# Refining a minibinder against a bacterial helix-turn-helix regulator

A proline that directly follows another proline is the most distinctive residue of this site. It lies in a loop between two strands of the target, a bacterial helix-turn-helix transcriptional regulator. The binder is a 63-residue miniprotein with three helices. Every structure and binding outcome described here is a computer prediction, with nothing measured.

Target sequence: MTCSKLCPIEETVKLIGHKWKVLILRNLHDNGTQRFSELENGINGISQKMLTQQLRQMEADGLIIRKVYPEVPPKVEYSLSELGRSLKPVLDSMNIWGENYIKANKHLYKD

Starting binder sequence: MTKEEREGIKLLIYAAKEGVTPEEFYEVGEQLIGDRPDSELTPEERAYRMAERILRALLAAAQ

A model of the two together, with the target as the first chain:
Amino acid sequence: MTCSKLCPIEETVKLIGHKWKVLILRNLHDNGTQRFSELENGINGISQKMLTQQLRQMEADGLIIRKVYPEVPPKVEYSLSELGRSLKPVLDSMNIWGENYIKANKHLYKD
Amino acid sequence: MTKEEREGIKLLIYAAKEGVTPEEFYEVGEQLIGDRPDSELTPEERAYRMAERILRALLAAAQ
């Protein structure tokens, strides 16, 4: 496929082309519905500010659903939308490729 | 600082950590508490109403 006017891979990169977005999607695929603190704890190195920004963008892009429950204190949950769930084959392919890359380059991952 | 004020501040800190916007915080309060008098509220609900007052004051002061 050529990337002239409408480039499918470029559109994919616009939606998920940041490591935090990929890691958030993986976490939600693996664990289902999560609260903010669970996502923050499950994604090594992400700041609260960055997680907030990424979640807002992903919600606006229709990849995740944010639900606020009327409780004291308020409960907020994040889950995959239908669009977000449809990315599983993409994430699986990225993971398979990454596993093979790590095996072939173990010298880069000592300690 | 009153106990209610302290509990209200704890609610606001919790809500901020969970990414709850001020608008969402008010909407939750409307759903749970509405305009019921304080005499009909639990201590937690009164703390929530206090949190709403504190949040409004903080946002007004930030302008």
């Amino acid at each position: 496929m050529t990337c002239s006017k409408l480039c499918p891979i470029e559109e994919t990169v616009k939606l998920i082309g940041h490591k935090w977005k990929v890691l958030i999607l993986r976490n939600l695929h693996d664990n289902g519905t999560q609260r903010f603190s669970e996502l923050e704890n499950g994604i090594n190195g992400i700041s609260q500010k960055m997680l907030t920004q990424q979640l807002r963008q992903m919600e606006a892009d229709g990849l995740i659903i944010r639900k606020v429950y009327p409780e004291v204190p308020p409960k907020v949950e994040y889950s995959l939308s239908e669009l977000g769930r449809s990315l599983k084959p993409v994430l699986d392919s990225m993971n398979i490729w990454g596993e093979n890359y790590i095996k072939a380059n173990k010298h880069l991952y000592k300690d | 600082m009153t106990k209610e004020e302290r509990e209200g501040i704890k609610l606001l800190i919790y809500a901020a950590k969970e990414g709850v916007t001020p608008e969402e915080f008010y909407e939750v309060g409307e759903q749970l508490i509405g305009d019921r008098p304080d005499s009909e509220l639990t201590p937690e609900e009164r703390a929530y109403r206090m949190a709403e007052r504190i949040l409004r004051a903080l946002l007004a002061a930030a302008q």

That proline is P74, in the target loop running from P70 through E71, V72 and P73. The binder's first helix meets the loop with L11 and Y14, its second with F25, V28, Q31 and L32, and its third with Y48. Binder Y14 also hydrogen-bonds to target R35, while target R66 engages the side chain of binder E24 and the backbone of G19.

Each variant is built on the baseline, the best design so far, and compared with it.

## A16R and V28F

Together, A16R and V28F are expected to hurt binding. In the baseline, A16 on the first helix has no stable contact with the target, while V28 on the second rests against target P70 and P74. The variant has no reliably placed complex, so its contacts cannot be read. A phenyl ring may be too large for the space beside the prolines, but the arginine could also be responsible. Neither change is kept.

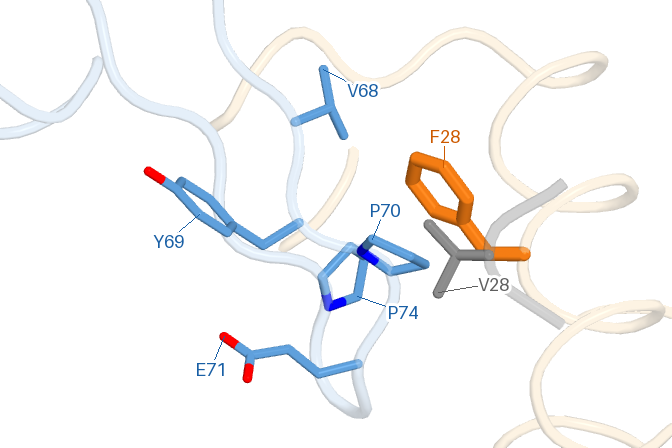
V28F beside target P70 and P74, with the old side chain in gray, the new one in orange and target residues in blue. Dashes in these pictures mark polar contacts in a single prediction; the text goes by what most predictions agree on, which may be fewer bonds.

## E24R

E24R is expected to hurt severely. The glutamate, on the second helix, forms a salt bridge with target R66, and with arginine in its place no dependable binding arrangement emerges. The likely reason is that a long, positive side chain now faces another. E24 stays.

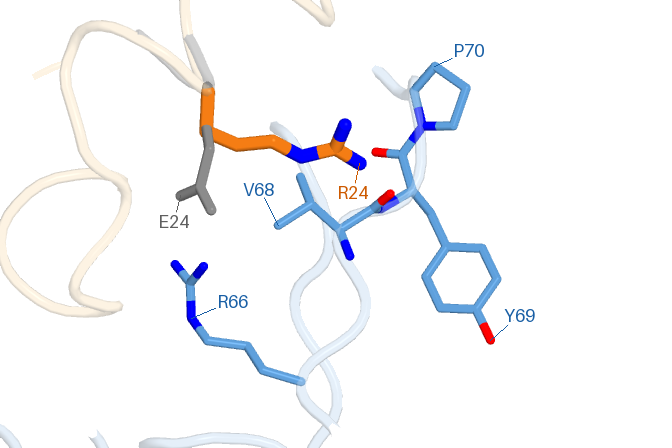
E24R near target R66 and V68, with the variant laid onto the earlier design's pose.

## E18A

Predicted binding is essentially unchanged by E18A. The glutamate, on the first helix, only grazes target R35, F36, S37, V76 and Y78. Alanine rests against V76 and hydrogen-bonds through its backbone to Y78, while binder Y14 loses its bond to R35. These gains and losses may cancel, and the baseline stands.

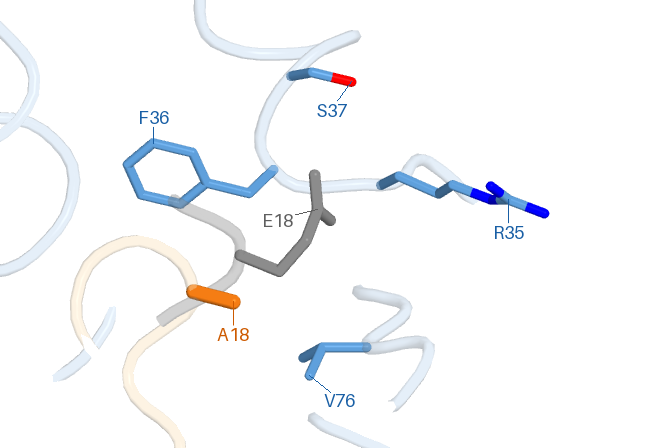
E18A among target R35, F36, S37 and V76.

## Q31W and L32K

Pairing Q31W with L32K on the second helix is expected to hurt. Q31 lies against target P70, whereas tryptophan finds no lasting contact. L32 touches P70 and E71, and lysine touches P70 and V72.

Elsewhere, binder Y14 gains packing and a hydrogen bond at P74, and E18 forms a salt bridge with R35. However, L11 loses V72 and F25 loses P74. The new contacts seem not to repay the lost hydrophobic packing, and both changes are dropped.

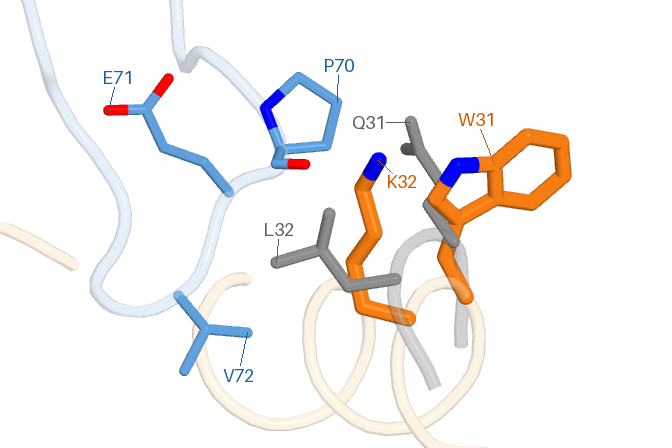
Q31W and L32K beside target P70, E71 and V72.

## G19A

G19A is expected to help. This residue sits in the loop joining the first two helices, where glycine offers a backbone hydrogen bond to target R66. Alanine keeps that bond and lays its methyl group against target F36. Nearby, binder E18 gains a hydrogen bond to the backbone of S37, and V20 settles against P74.

The methyl group plausibly covers some aromatic surface while making the loop less flexible. This variant becomes the baseline.

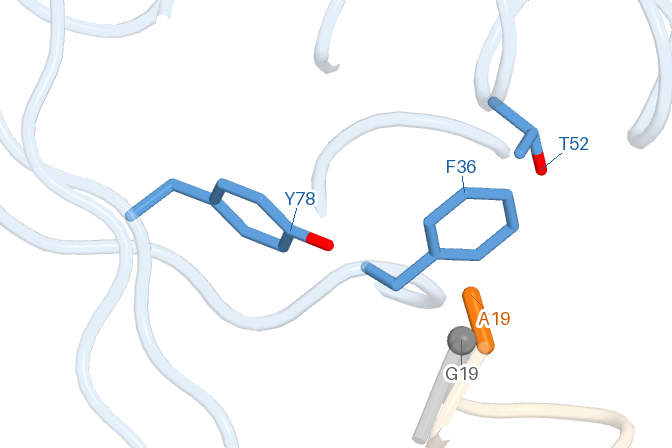
G19A with target F36, T52 and Y78.

## E24Q

A large loss of binding is expected from E24Q. In the new baseline, E24 both pairs with target R66 and leans on V68. Glutamine still hydrogen-bonds to R66 but gives up the salt bridge and the V68 contact. The recently gained contacts of E18 with the S37 backbone and V20 with P74 also disappear, although Y14 gains a bond to the P74 backbone.

A side chain of this length may need its charge to hold it in place. The change is discarded.

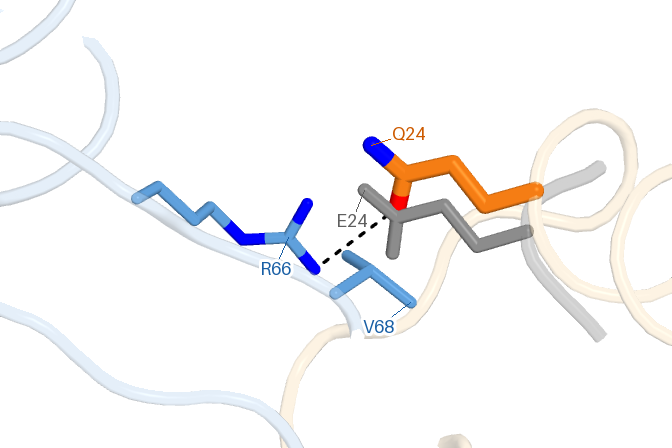
E24Q next to target R66 and V68.

## E18R and L32K

The combination of E18R and L32K is expected to hurt badly. E18 now hydrogen-bonds to the backbone of target F36 and S37 and to the S37 side chain, while L32 covers P70 and E71. No trustworthy complex is obtained for the variant.

Arginine cannot accept hydrogen bonds as a carboxylate does, and it would bring positive charge near target R35. L32K also appeared in an earlier unfavorable pair, so the blame cannot be assigned. Neither is adopted.

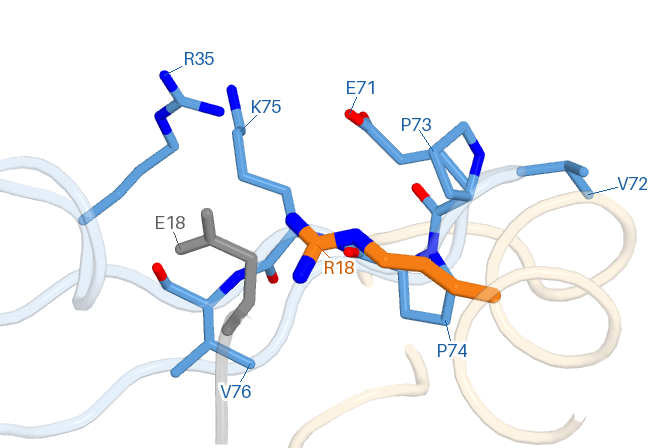
E18R near target R35 and the stretch from E71 to V76, with the variant laid onto the earlier design's pose.

## L11W and V20W

L11W with V20W is expected to hurt greatly. L11, on the first helix, sits against target V72 and P73, and V20, in the connecting loop, meets P74. With both tryptophans, the binder's placement becomes uncertain. Either large ring could crowd the target's loop, so hydrophobic character alone seems insufficient. The baseline is retained.

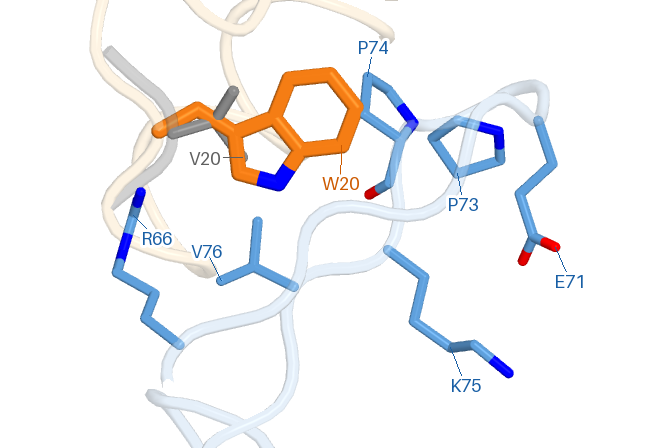
V20W near target P73, P74 and V76, with the variant laid onto the earlier design's pose.

## E24H

Binding is expected to suffer heavily with E24H. The glutamate's contacts with target R66 and V68 give way to a complex too uncertain to interpret. Histidine has no negative charge, and its rigid ring may fit poorly between these residues. The change is set aside.

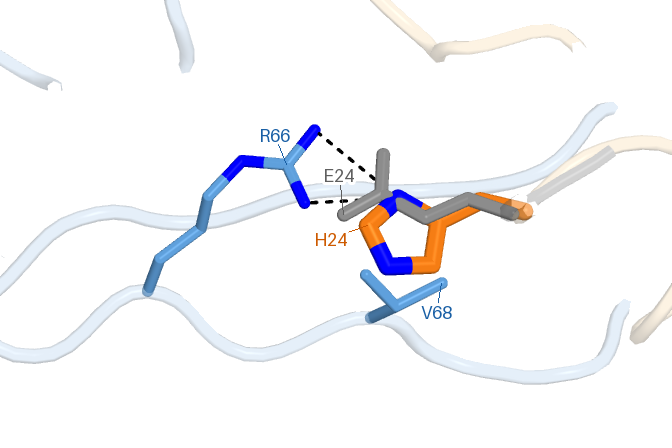
E24H beside target R66 and V68.

## Q31R

Q31R is expected to make little difference. Glutamine and arginine both lie against target P70, probably through the methylene groups they share. The polar tip seems to matter little here, and Q31 remains.

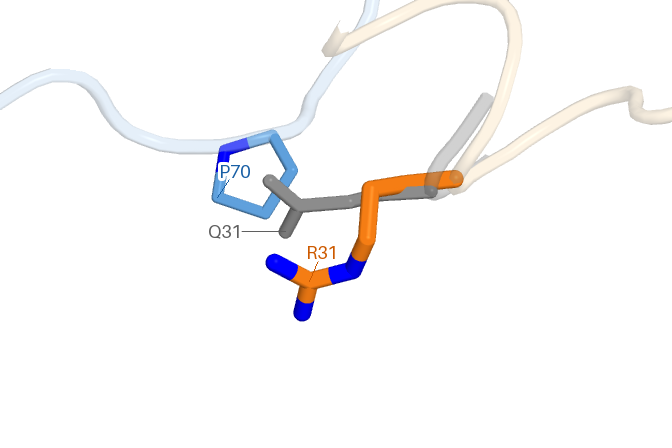
Q31R alongside target P70.

## E18N and Y48I

Made together, E18N and Y48I are expected to hurt substantially. The baseline uses E18 for hydrogen bonds to target F36 and S37, and Y48, on the third helix, to cover V72 and P74. The variant has no convincing bound arrangement. Asparagine may fall short of the glutamate's partners, and isoleucine lacks tyrosine's broad face, but their effects cannot be separated. Both are dropped.

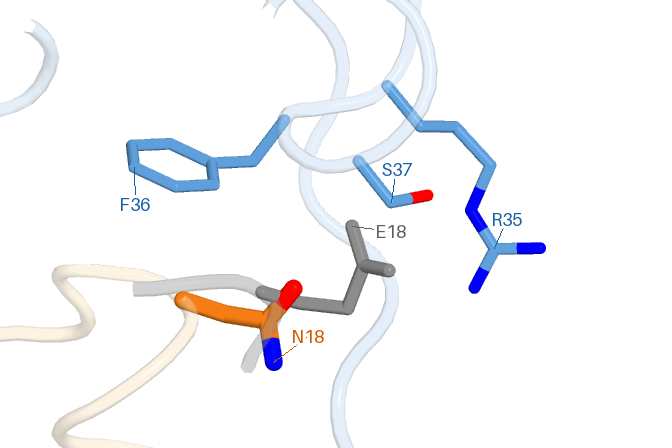
E18N near target R35, F36 and S37.

## E24T and Y26L

E24T with Y26L is expected to help. Threonine replaces the salt bridge to target R66 with a hydrogen bond and, unlike glutamine, preserves the packing on V68. Position 26, also on the second helix, has no stable target contact as either tyrosine or leucine. The variant loses the backbone bond from binder A19 to R66 and the packing of V20 on P74.

The contacts alone do not explain the gain. Threonine's compact shape may suit this spot, or leucine may act through the binder's own fold. A negative charge at position 24 is evidently not essential in this setting. Both changes enter the baseline.

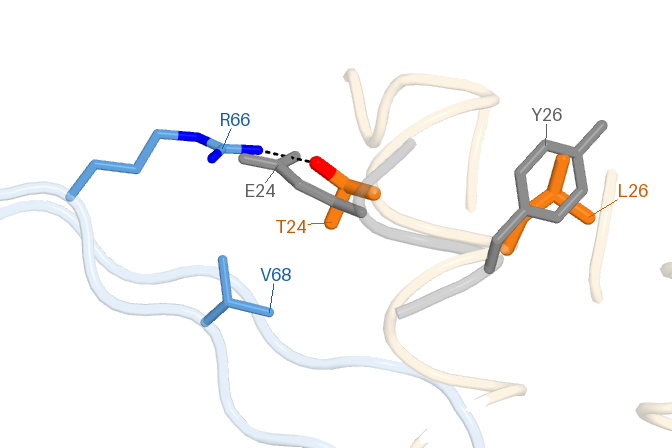
E24T and Y26L, shown with target R66 and V68.

## L32M and Y48E

A steep decline in binding is expected when L32M accompanies Y48E. Methionine keeps the leucine's contacts with target P70 and E71 and adds V72. Glutamate at position 48 still reaches V72 but loses P74, and binder L11 also slips off V72.

Exchanging an aromatic ring for a charge against this nonpolar surface is a plausible cause, though methionine may contribute. The pair is not kept.

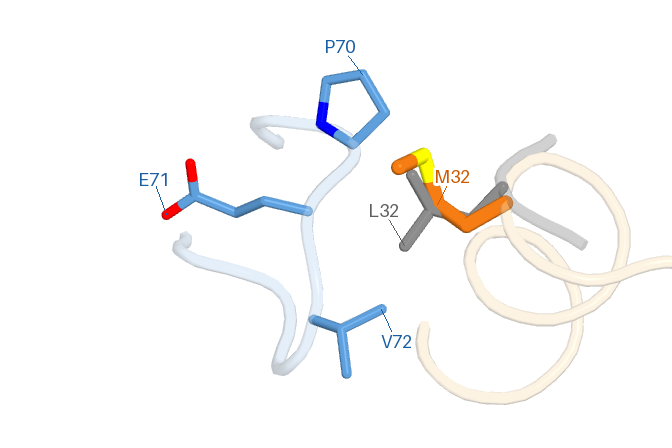
L32M against target P70, E71 and V72.

## V20I

V20I is expected to help. In the current baseline, the loop valine only brushes target P74 and V76, whereas isoleucine packs against both. Its extra carbon probably closes a small gap without the bulk of tryptophan. The change is carried forward.

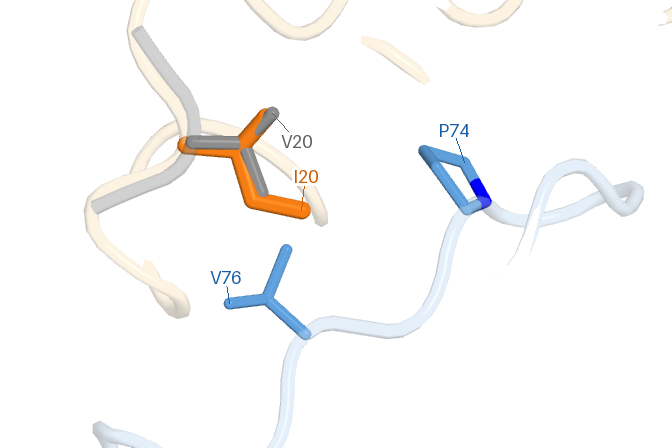
V20I facing target P74 and V76.

## L11M and V28T

L11M and V28T together are expected to hurt sharply. Where leucine rests on target V72 and P73, methionine makes only glancing contact with V72. Threonine keeps the valine's contacts with P70 and P74 but brings a hydroxyl to a nonpolar surface. Binder Y48 gains P73, while Y14 loses its packing on P74 and T24 its bond to R66.

Either change could loosen the fit around the target's loop, and neither is retained.

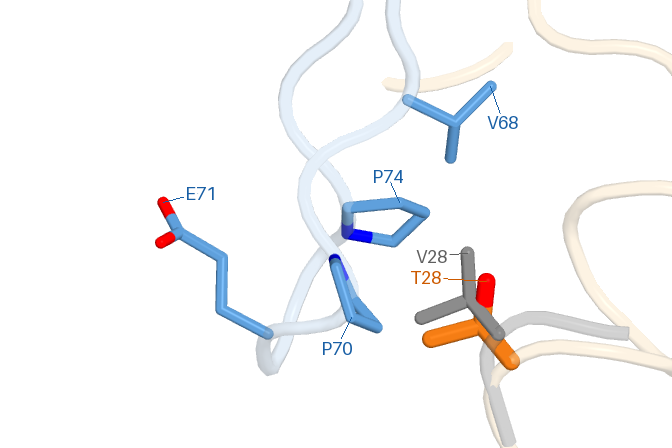
V28T with target V68, P70, E71 and P74.

## A57R

No appreciable effect on binding is expected from A57R. Neither alanine nor arginine at this position on the third helix makes a stable target contact, which probably explains the indifference. A57 stays.

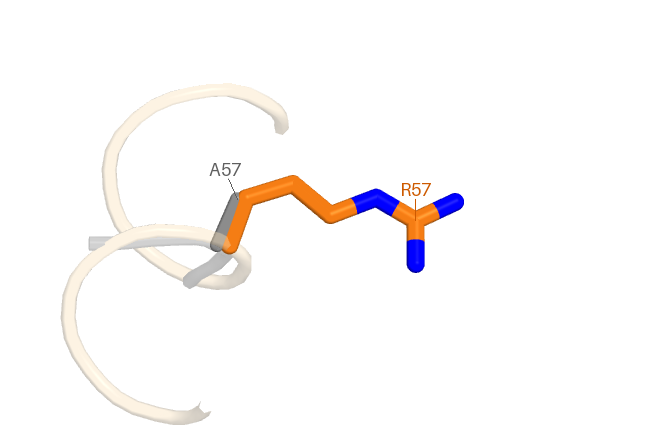
A57R, with no target residue close enough to be drawn.

## What this target wants from a binder

The best design carries G19A, V20I, E24T and Y26L. It is predicted to bind far better than the starting design, with a confidently modelled interface.

Best binder sequence: MTKEEREGIKLLIYAAKEAITPETFLEVGEQLIGDRPDSELTPEERAYRMAERILRALLAAAQ

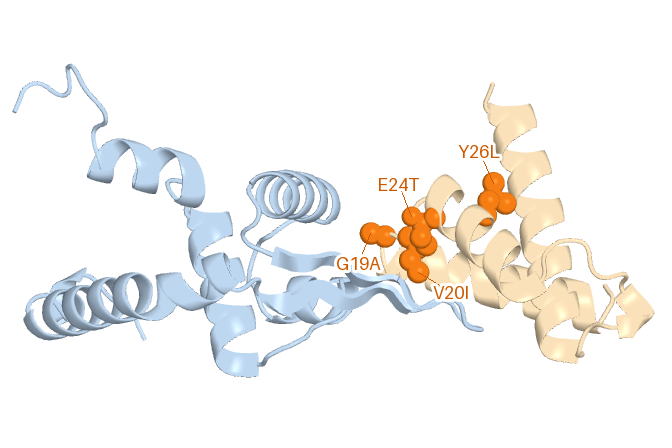
The whole final complex, with the target in pale blue, the binder in pale orange and the side chains that differ from the start as orange spheres.

The predictions favor a closely fitted, largely hydrophobic surface around the target's P70 to P74 loop. Aliphatic L11, V28 and L32 and aromatic Y14, F25 and Y48 supply most of it, with Q31 and E44 also touching the loop. Variants that replace L11, V28, L32 or Y48 all fare worse, although each carries two changes, so the individual requirements remain inferences.

In the binder's connecting loop, modest additions of nonpolar bulk are favored: alanine at 19 against target F36, and isoleucine at 20 against P74 and V76.

Polar contacts complete the interface. Binder E18 bonds to target R35, F36 and S37, although alanine is tolerated there in the starting design, and the backbone of A16 bonds to Q48. Position 24 favors a side chain that can engage R66 while resting on V68, either glutamate or, in the company of L26, threonine.

The predictions argue against arginine, glutamine or histidine at 24 and, less directly, against bulky rings at 11, 20 and 28 or new charged and polar groups in the hydrophobic patch. Arginine at 31 or 57 is tolerated but brings no predicted benefit.